# Mutating a minibinder against the J domain of mimivirus R260

The target is the J domain of DnaJ-like protein R260 from Acanthamoeba polyphaga mimivirus.

Target sequence: DLYEILGLTPSASEEDIKKAYRKLAIKYHPDKNKGNPEAEEMFKKINHANSILSNSEKRRVYDQYG

Starting minibinder: MSMKEELKELLRKVDEGFPDGVYRLALENLGDEEAARKYRDKVVRIVREFFEEFGLDPGDDELIDDLAELLMAVFKDVKAELRARQ

The two are predicted to dock like this:
């Protein structure tokens, strides 16, 4: 669940998504998490979630079809 | 002021002088030019990434604080690396 990855609910605003992604991107940034494969995977997951949820058309499709 | 607080002040005004400001701050705290240049280069790369993605609003204290904390983590790594060479 992409919303869960960002710690959000489906009712999140666009601003909520931006703020959540920013905080997680800093937290899991490779420069703070060198040699941690779990953090690397999380960084990839938050980037993917943001790529979908921050784009209004992709978000609409995701909300309809999962 | 602590180094983190000085980093936050630099982040509030990212202009042409920002790289030199970071370098001077790092040199003051590390005492080593090569390490300070390395730190400056890492910081400039990270800030450019965040500026392109989010912009840097000098009034967004949460963003400034979060970025400063990341830059402090980078500093501690550079400092540890320097100490290992000495």
């Amino acid at each position: 669940d992409l919303y869960e990855i960002l710690g959000l609910t489906p009712s999140a605003s666009e601003e909520d998504i931006k703020k959540a992604y920013r905080k997680l991107a800093i937290k899991y940034h490779p420069d703070k998490n060198k040699g941690n494969p779990e953090a690397e995977e999380m960084f990839k997951k938050i980037n993917h979630a943001n790529s979908i949820l921050s784009n209004s058309e992709k978000r609409r499709v995701y909300d309809q079809y999962g | 002021m602590s180094m983190k607080e000085e980093l936050k002040e630099l982040l509030r005004k990212v202009d042409e002088g920002f790289p030199d400001g970071v370098y001077r701050l790092a040199l003051e705290n590390l005492g080593d030019e090569e390490a300070a240049r390395k730190y400056r280069d890492k910081v400039v790369r990270i800030v450019r990434e965040f500026f392109e993605e989010f912009g840097l609003d000098p009034g967004d204290d949460e963003l400034i604080d979060d970025l400063a904390e990341l830059l402090m983590a980078v500093f501690k790594d550079v400092k540890a690396e320097l100490r290992a060479r000495q």

All structures and effects on binding come from a model's predictions, not from measurement.

## Design 1: F54R, L63I

With F54R and L63I, the design ranks worse than its parent, the starting binder. In the parent, F54 on helix 3 lies against target K18, Y21 and R22, and L63 on helix 4 also meets target R22. The mutant has no reliable pose. Arginine may be unwelcome among these basic residues, but its effect cannot be separated from that of L63I.

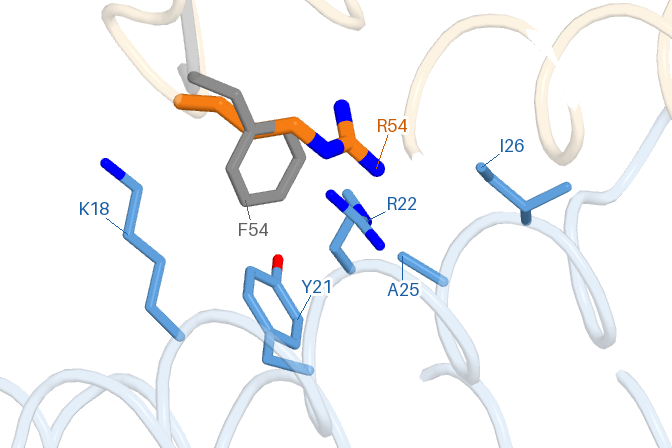
F54R overlaid on the parent's pose, with the old side chain gray, the new one orange, and target K18, Y21 and R22 blue. The close-ups each come from a single predicted structure, whose polar contacts are dashed; the text follows the consensus of the predictions, so the two can differ.

## Design 2: F54I, E62D, D66H

Predicted affinity decreases with F54I, E62D and D66H. On the parent's helix 4, E62 forms a salt bridge with target K23 and D66 rests on target I26. A shorter acid might not reach the lysine, though the new complex is too uncertain to tell.

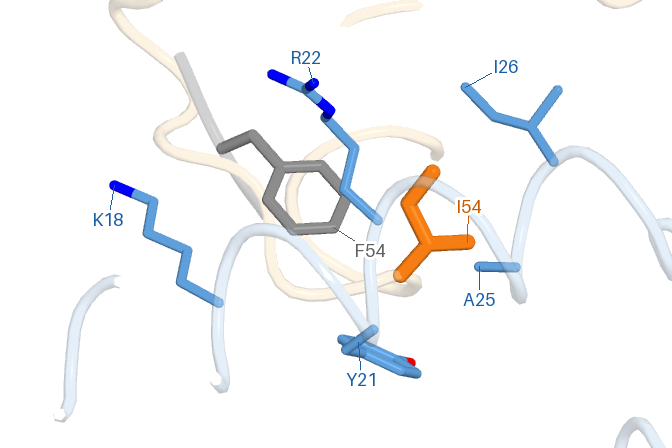
F54I on the parent's pose, near target K18, Y21 and R22.

## Design 3: R45H, E53M, D66F

Together, R45H, E53M and D66F are predicted to destabilize the complex. They replace an arginine paired with target D31 and acids that touch target Y21 and I26. Losing the salt bridge could matter, but no dependable pose emerges to show it.

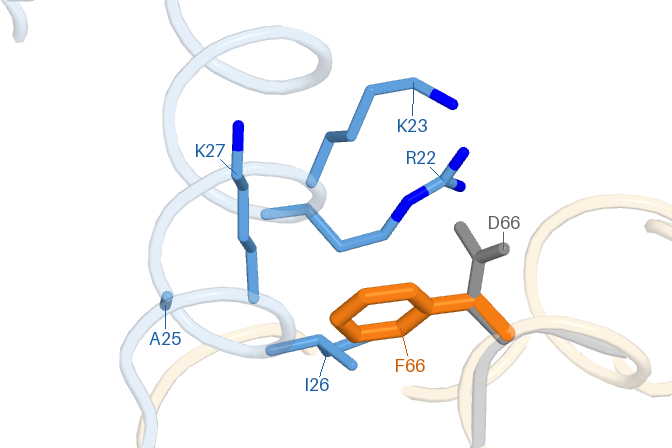
D66F on the parent's pose, near target K23, I26 and K27.

## Design 4: F54V, L70M, V74L

The F54V, L70M, V74L mutant is predicted to bind more weakly. Valine offers target K18, Y21 and R22 less surface than phenylalanine. On helix 4, the parent's L70 sits against target I26, H29 and K32, while V74 grazes target D31. Where the replacements settle is unresolved.

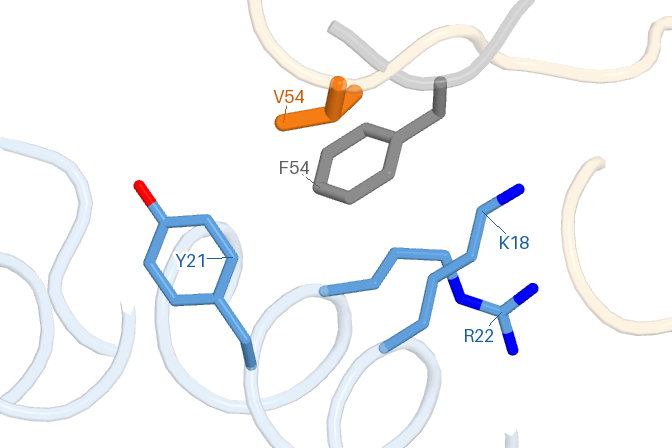
F54V on the parent's pose, beside target K18, Y21 and R22.

## Design 5: G21A, K76E

With G21A and K76E, the design ranks better and becomes the parent. Neither position, on helices 2 and 4 respectively, holds a steady target contact before or after. The effect is presumably indirect, perhaps through alanine's greater helix propensity or the charge reversal.

The pose shifts, bringing binder F50 onto target R22 and binder F51 onto target R22 and I26. Binder K42 no longer sits near the like-charged target K34, although R45 loses its salt bridge to target D31 and E53 leaves target Y21.

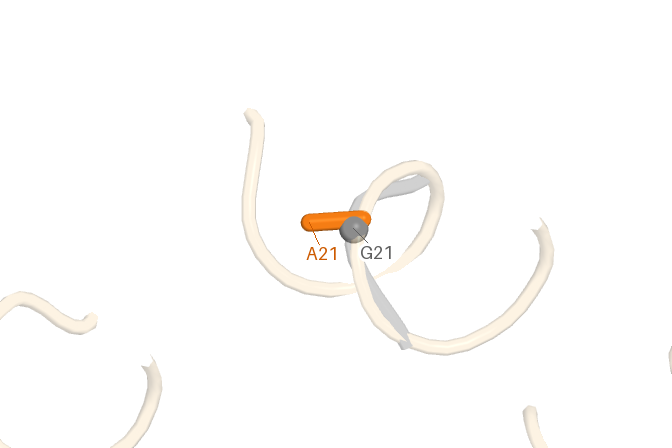
G21A with the old binder laid onto the new pose and no target residue close enough to draw.

## Design 6: F54Y, E69I

Predicted affinity is lower with F54Y and E69I. The parent's F54 touches target E15, K18 and R22, whereas tyrosine keeps only K18. On helix 4, E69 lies against target K32, which isoleucine scarcely reaches. The binder also moves, breaking the salt bridge from E53 to target K18 and a backbone hydrogen bond between D66 and target K32.

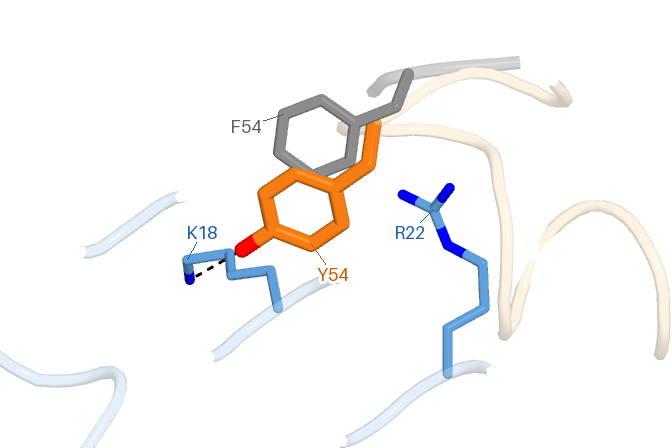
F54Y near target K18 and R22, with the old binder laid onto the new pose.

## Design 7: F54H, D66Y

The pair F54H and D66Y ranks worse. In this parent, D66 holds target K32 through a salt bridge and a backbone hydrogen bond. Tyrosine lacks the charge, and histidine makes position 54 more polar. Either could contribute, but the mutant's placement is uncertain.

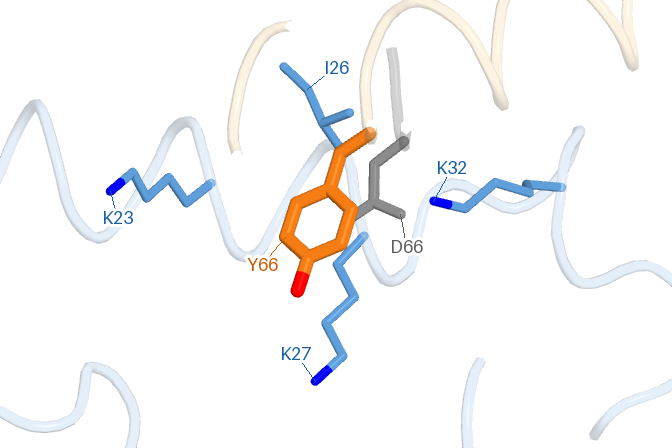
D66Y with target K23, I26, K27 and K32.

## Design 8: D66Q, L70F

Predicted affinity decreases sharply with D66Q and L70F, and no trustworthy pose results. Glutamine cannot keep the salt bridge to target K32, and a rigid ring may fit poorly where L70 nestles among target H29, D31 and K32.

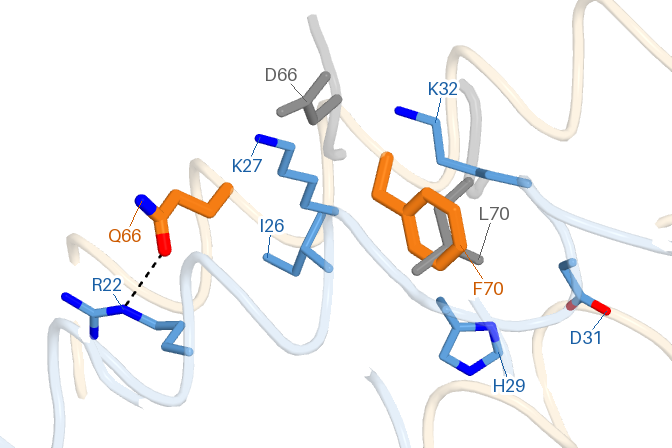
L70F and D66Q with target I26, H29, D31 and K32.

## Design 9: F54M, E69N

F54M with E69N is predicted to destabilize the complex. M54 trades target E15 and K18 for Y21 and adds a backbone hydrogen bond with target R22, while N69 only brushes target K32. In the shifted pose, binder E62 pairs with target K23, but F50 and F51 leave target R22. The gains apparently fall short of the losses.

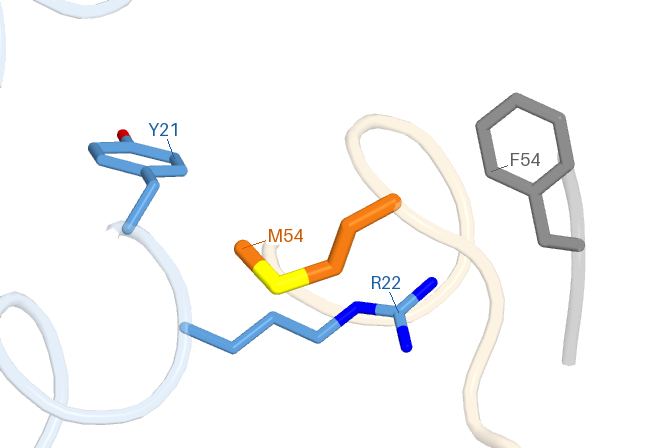
F54M near target Y21 and R22, with the old binder laid onto the new pose.

## Design 10: L63N, E69Q

The binder carrying L63N and E69Q is predicted to bind much more weakly. The parent's L63 and E69 lean on target K23 and K32, respectively. Asparagine is probably a poor partner for lysine's hydrocarbon stem, though there is no credible pose to check.

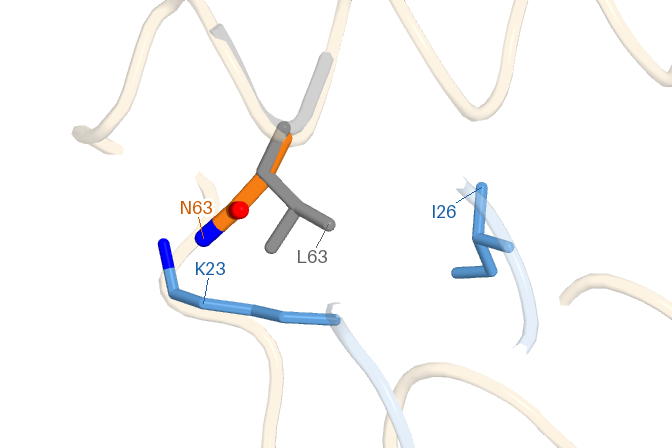
L63N on the parent's pose, beside target K23 and I26.

## Design 11: L63W, D77Q

Combining L63W and D77Q lowers predicted affinity. Position 63 moves from target K23 to R22. On helix 4, Q77 replaces a like-charge approach to target D31 with a hydrogen bond to its backbone, but gives up the salt bridge to target K34. The binder shifts, and F51 loses target R22 and I26.

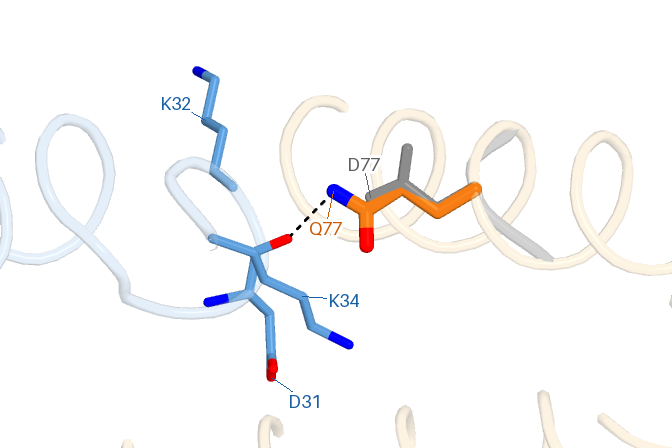
D77Q near target D31, K32 and K34, with the old binder laid onto the new pose.

## Design 12: L56V, D66M, E69D

With L56V, D66M and E69D, the design ranks worse. Loop position 56 has no steady target contact with either side chain. M66 lies on target K23 instead of bonding with K32, and the shorter D69 hardly reaches target K32. A looser hold on that lysine, along with a shift in pose, may explain the result.

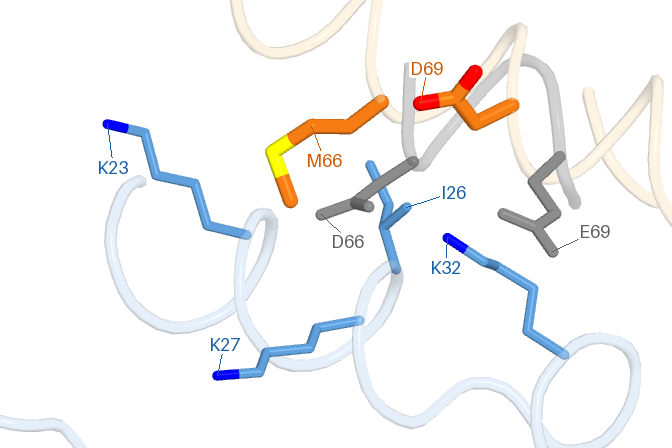
D66M and E69D with target K23, I26, K27 and K32.

## Design 13: F18L, F54A, L56V

Predicted affinity increases greatly with F18L, F54A and L56V, and all three carry forward. A54 touches target Y21 and makes a backbone hydrogen bond with target R22, against which V56 now rests. Binder position 18, on helix 2, still lacks a steady contact.

As the binder resettles, E49 hydrogen-bonds to target H29, F50 moves from target R22 to H29, and E62 pairs with target K23, while F51 loses target R22 and I26. Alanine may let the backbone approach more closely, but no mutation is isolated, and L56V also appears in the lower-ranking design 12.

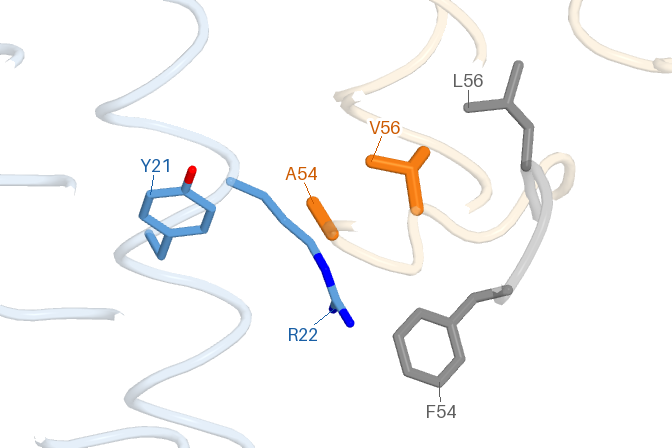
F54A and L56V near target Y21 and R22, with the old binder laid onto the new pose.

## Design 14: G55Q, A73V

Against the new parent, G55Q with A73V ranks far worse. Loop position 55 keeps its backbone hydrogen bond with target R22, and position 73 on helix 4 still meets target K32. The contacts do not explain the drop; the loop may need a conformation that favors glycine.

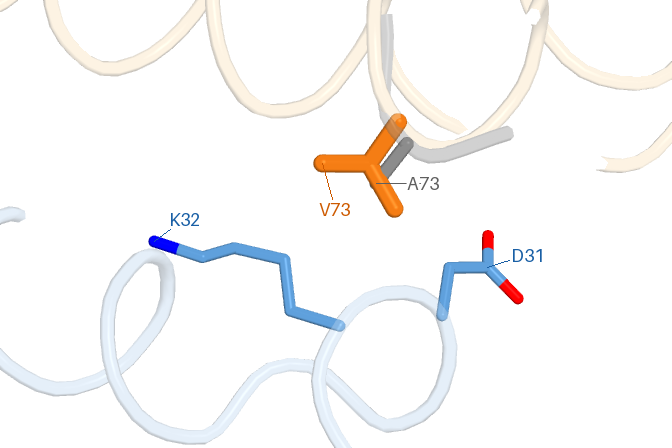
A73V with target D31 and K32.

## Design 15: L18F, P19E

Predicted affinity is much lower with the reversion L18F plus P19E. Neither helix 2 position steadily touches the target in either design, so contacts offer no explanation. Altered packing or backbone shape within the binder is possible.

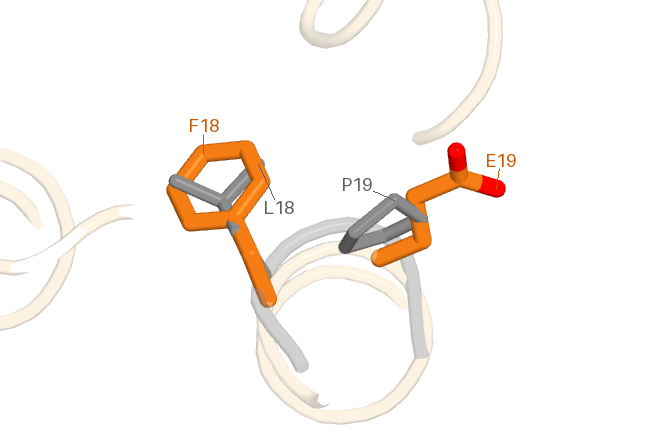
L18F and P19E, with no target residue near enough to draw.

## Design 16: V56W, D77Q

V56W and D77Q are predicted to destabilize the complex severely. Despite its size, W56 loses valine's contact with target R22. Q77 again exchanges the salt bridge to target K34 for a hydrogen bond to the backbone of target D31, and binder L63 comes off target K23.

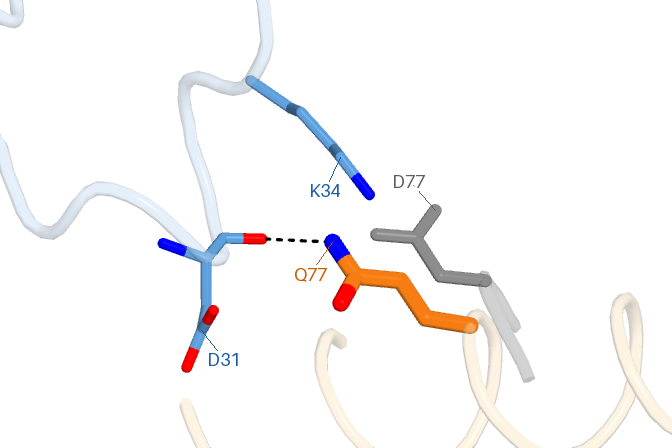
D77Q with target D31 and K34.

## Design 17: L67F, A73T

The L67F, A73T mutant is predicted to bind far more weakly. On helix 4, F67 still meets target I26, but T73 only skims target D31 and K32, where alanine sat against K32. Binder V56 and L63 lose target R22 and K23, respectively, suggesting that added bulk disturbs the fit further along the interface.

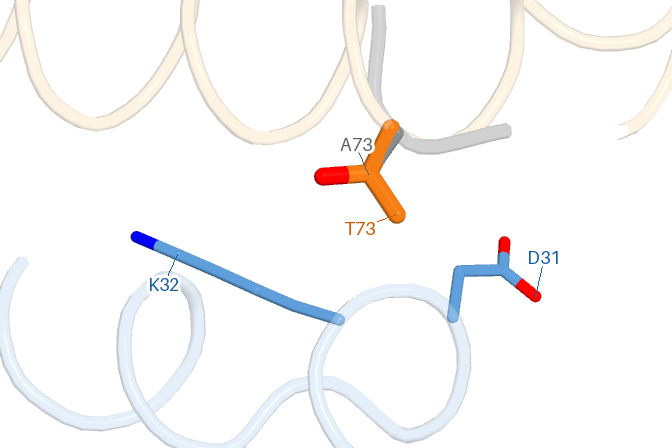
A73T with target D31 and K32.

## Design 18: V47A, D66M

Predicted affinity is higher with V47A and D66M, making this the parent. Position 47 on helix 3 has no steady target contact before or after. Whereas D66 touches only target I26 in this pose, M66 spans target K23 and I26, plausibly suiting their nonpolar surfaces. Unlike in design 12, no salt bridge to target K32 is sacrificed, although V47A may share the credit.

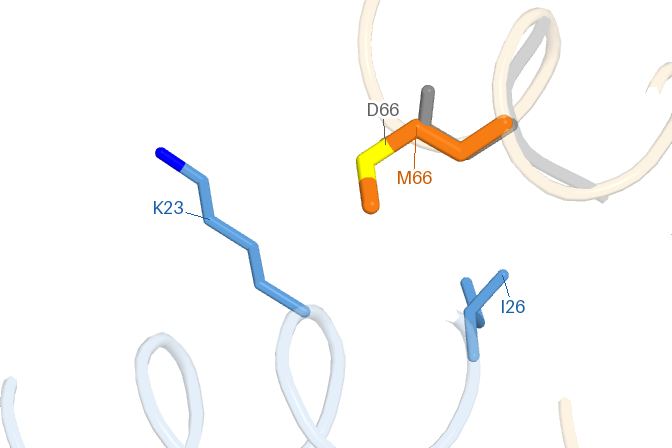
D66M with target K23 and I26.

## Design 19: L70Y, E81Q

With L70Y and E81Q, the design ranks far worse and has no well-defined pose. The parent's L70 fits among target I26, H29, D31 and K32, while E81, further along helix 4, has no lasting contact. Crowding by tyrosine seems the likelier cause, echoing design 8.

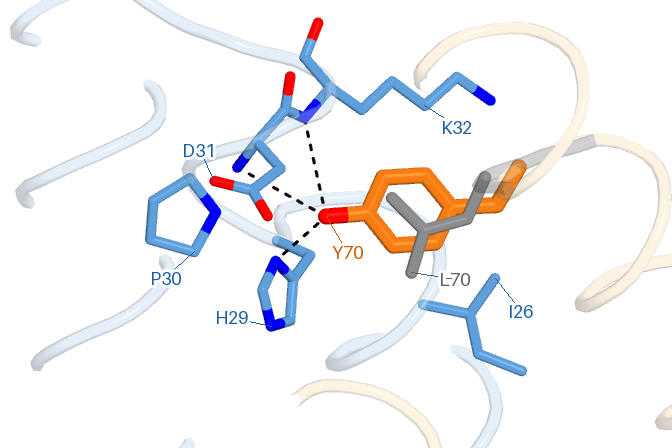
L70Y with target I26, H29, P30, D31 and K32.

## The resulting binder

Design 18 is the best overall and ranks far better than the start, with a confidently predicted interface. It carries F18L, G21A, V47A, F54A, L56V, D66M and K76E.

Final sequence: MSMKEELKELLRKVDEGLPDAVYRLALENLGDEEAARKYRDKVVRIAREFFEEAGVDPGDDELIDMLAELLMAVFEDVKAELRARQ

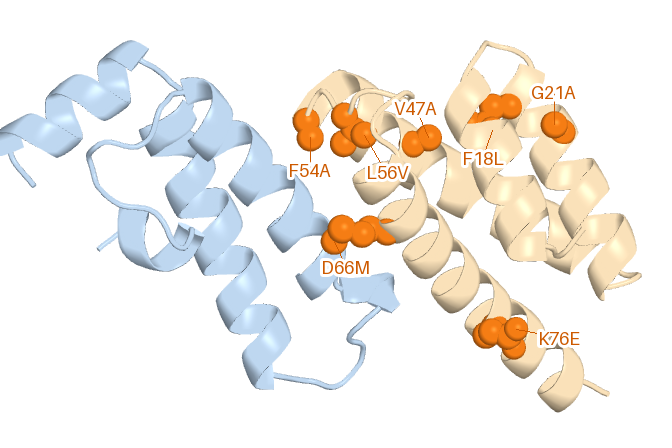
The final complex, with the target pale blue, the binder pale orange and side chains that differ from the start as orange spheres.

## What this target wants

The predictions favor a nonpolar binder face over target I26 and its neighbors. From helix 3, F50 covers target A25, I26 and H29, and I46 joins it at H29. From helix 4, L63, M66, L67 and L70 follow the target from R22 to K32. Acids complete the interface: E62 pairs with target K23, D77 pairs with target K34, and E49 hydrogen-bonds to target H29.

Near target R22, the favored arrangement is compact, with backbone hydrogen bonds from A54 and G55 and packing from V56. Alanine is also preferred at binder position 73, against target K32. Mutations away from the interface can matter too, as G21A with K76E shows.

The predictions disfavor designs with aromatic rings at binder positions 56, 63, 67 or 70, larger residues at 55 or 73, asparagine at 63 or glutamine at 77. Because every design combines mutations, these preferences for single positions remain inferences.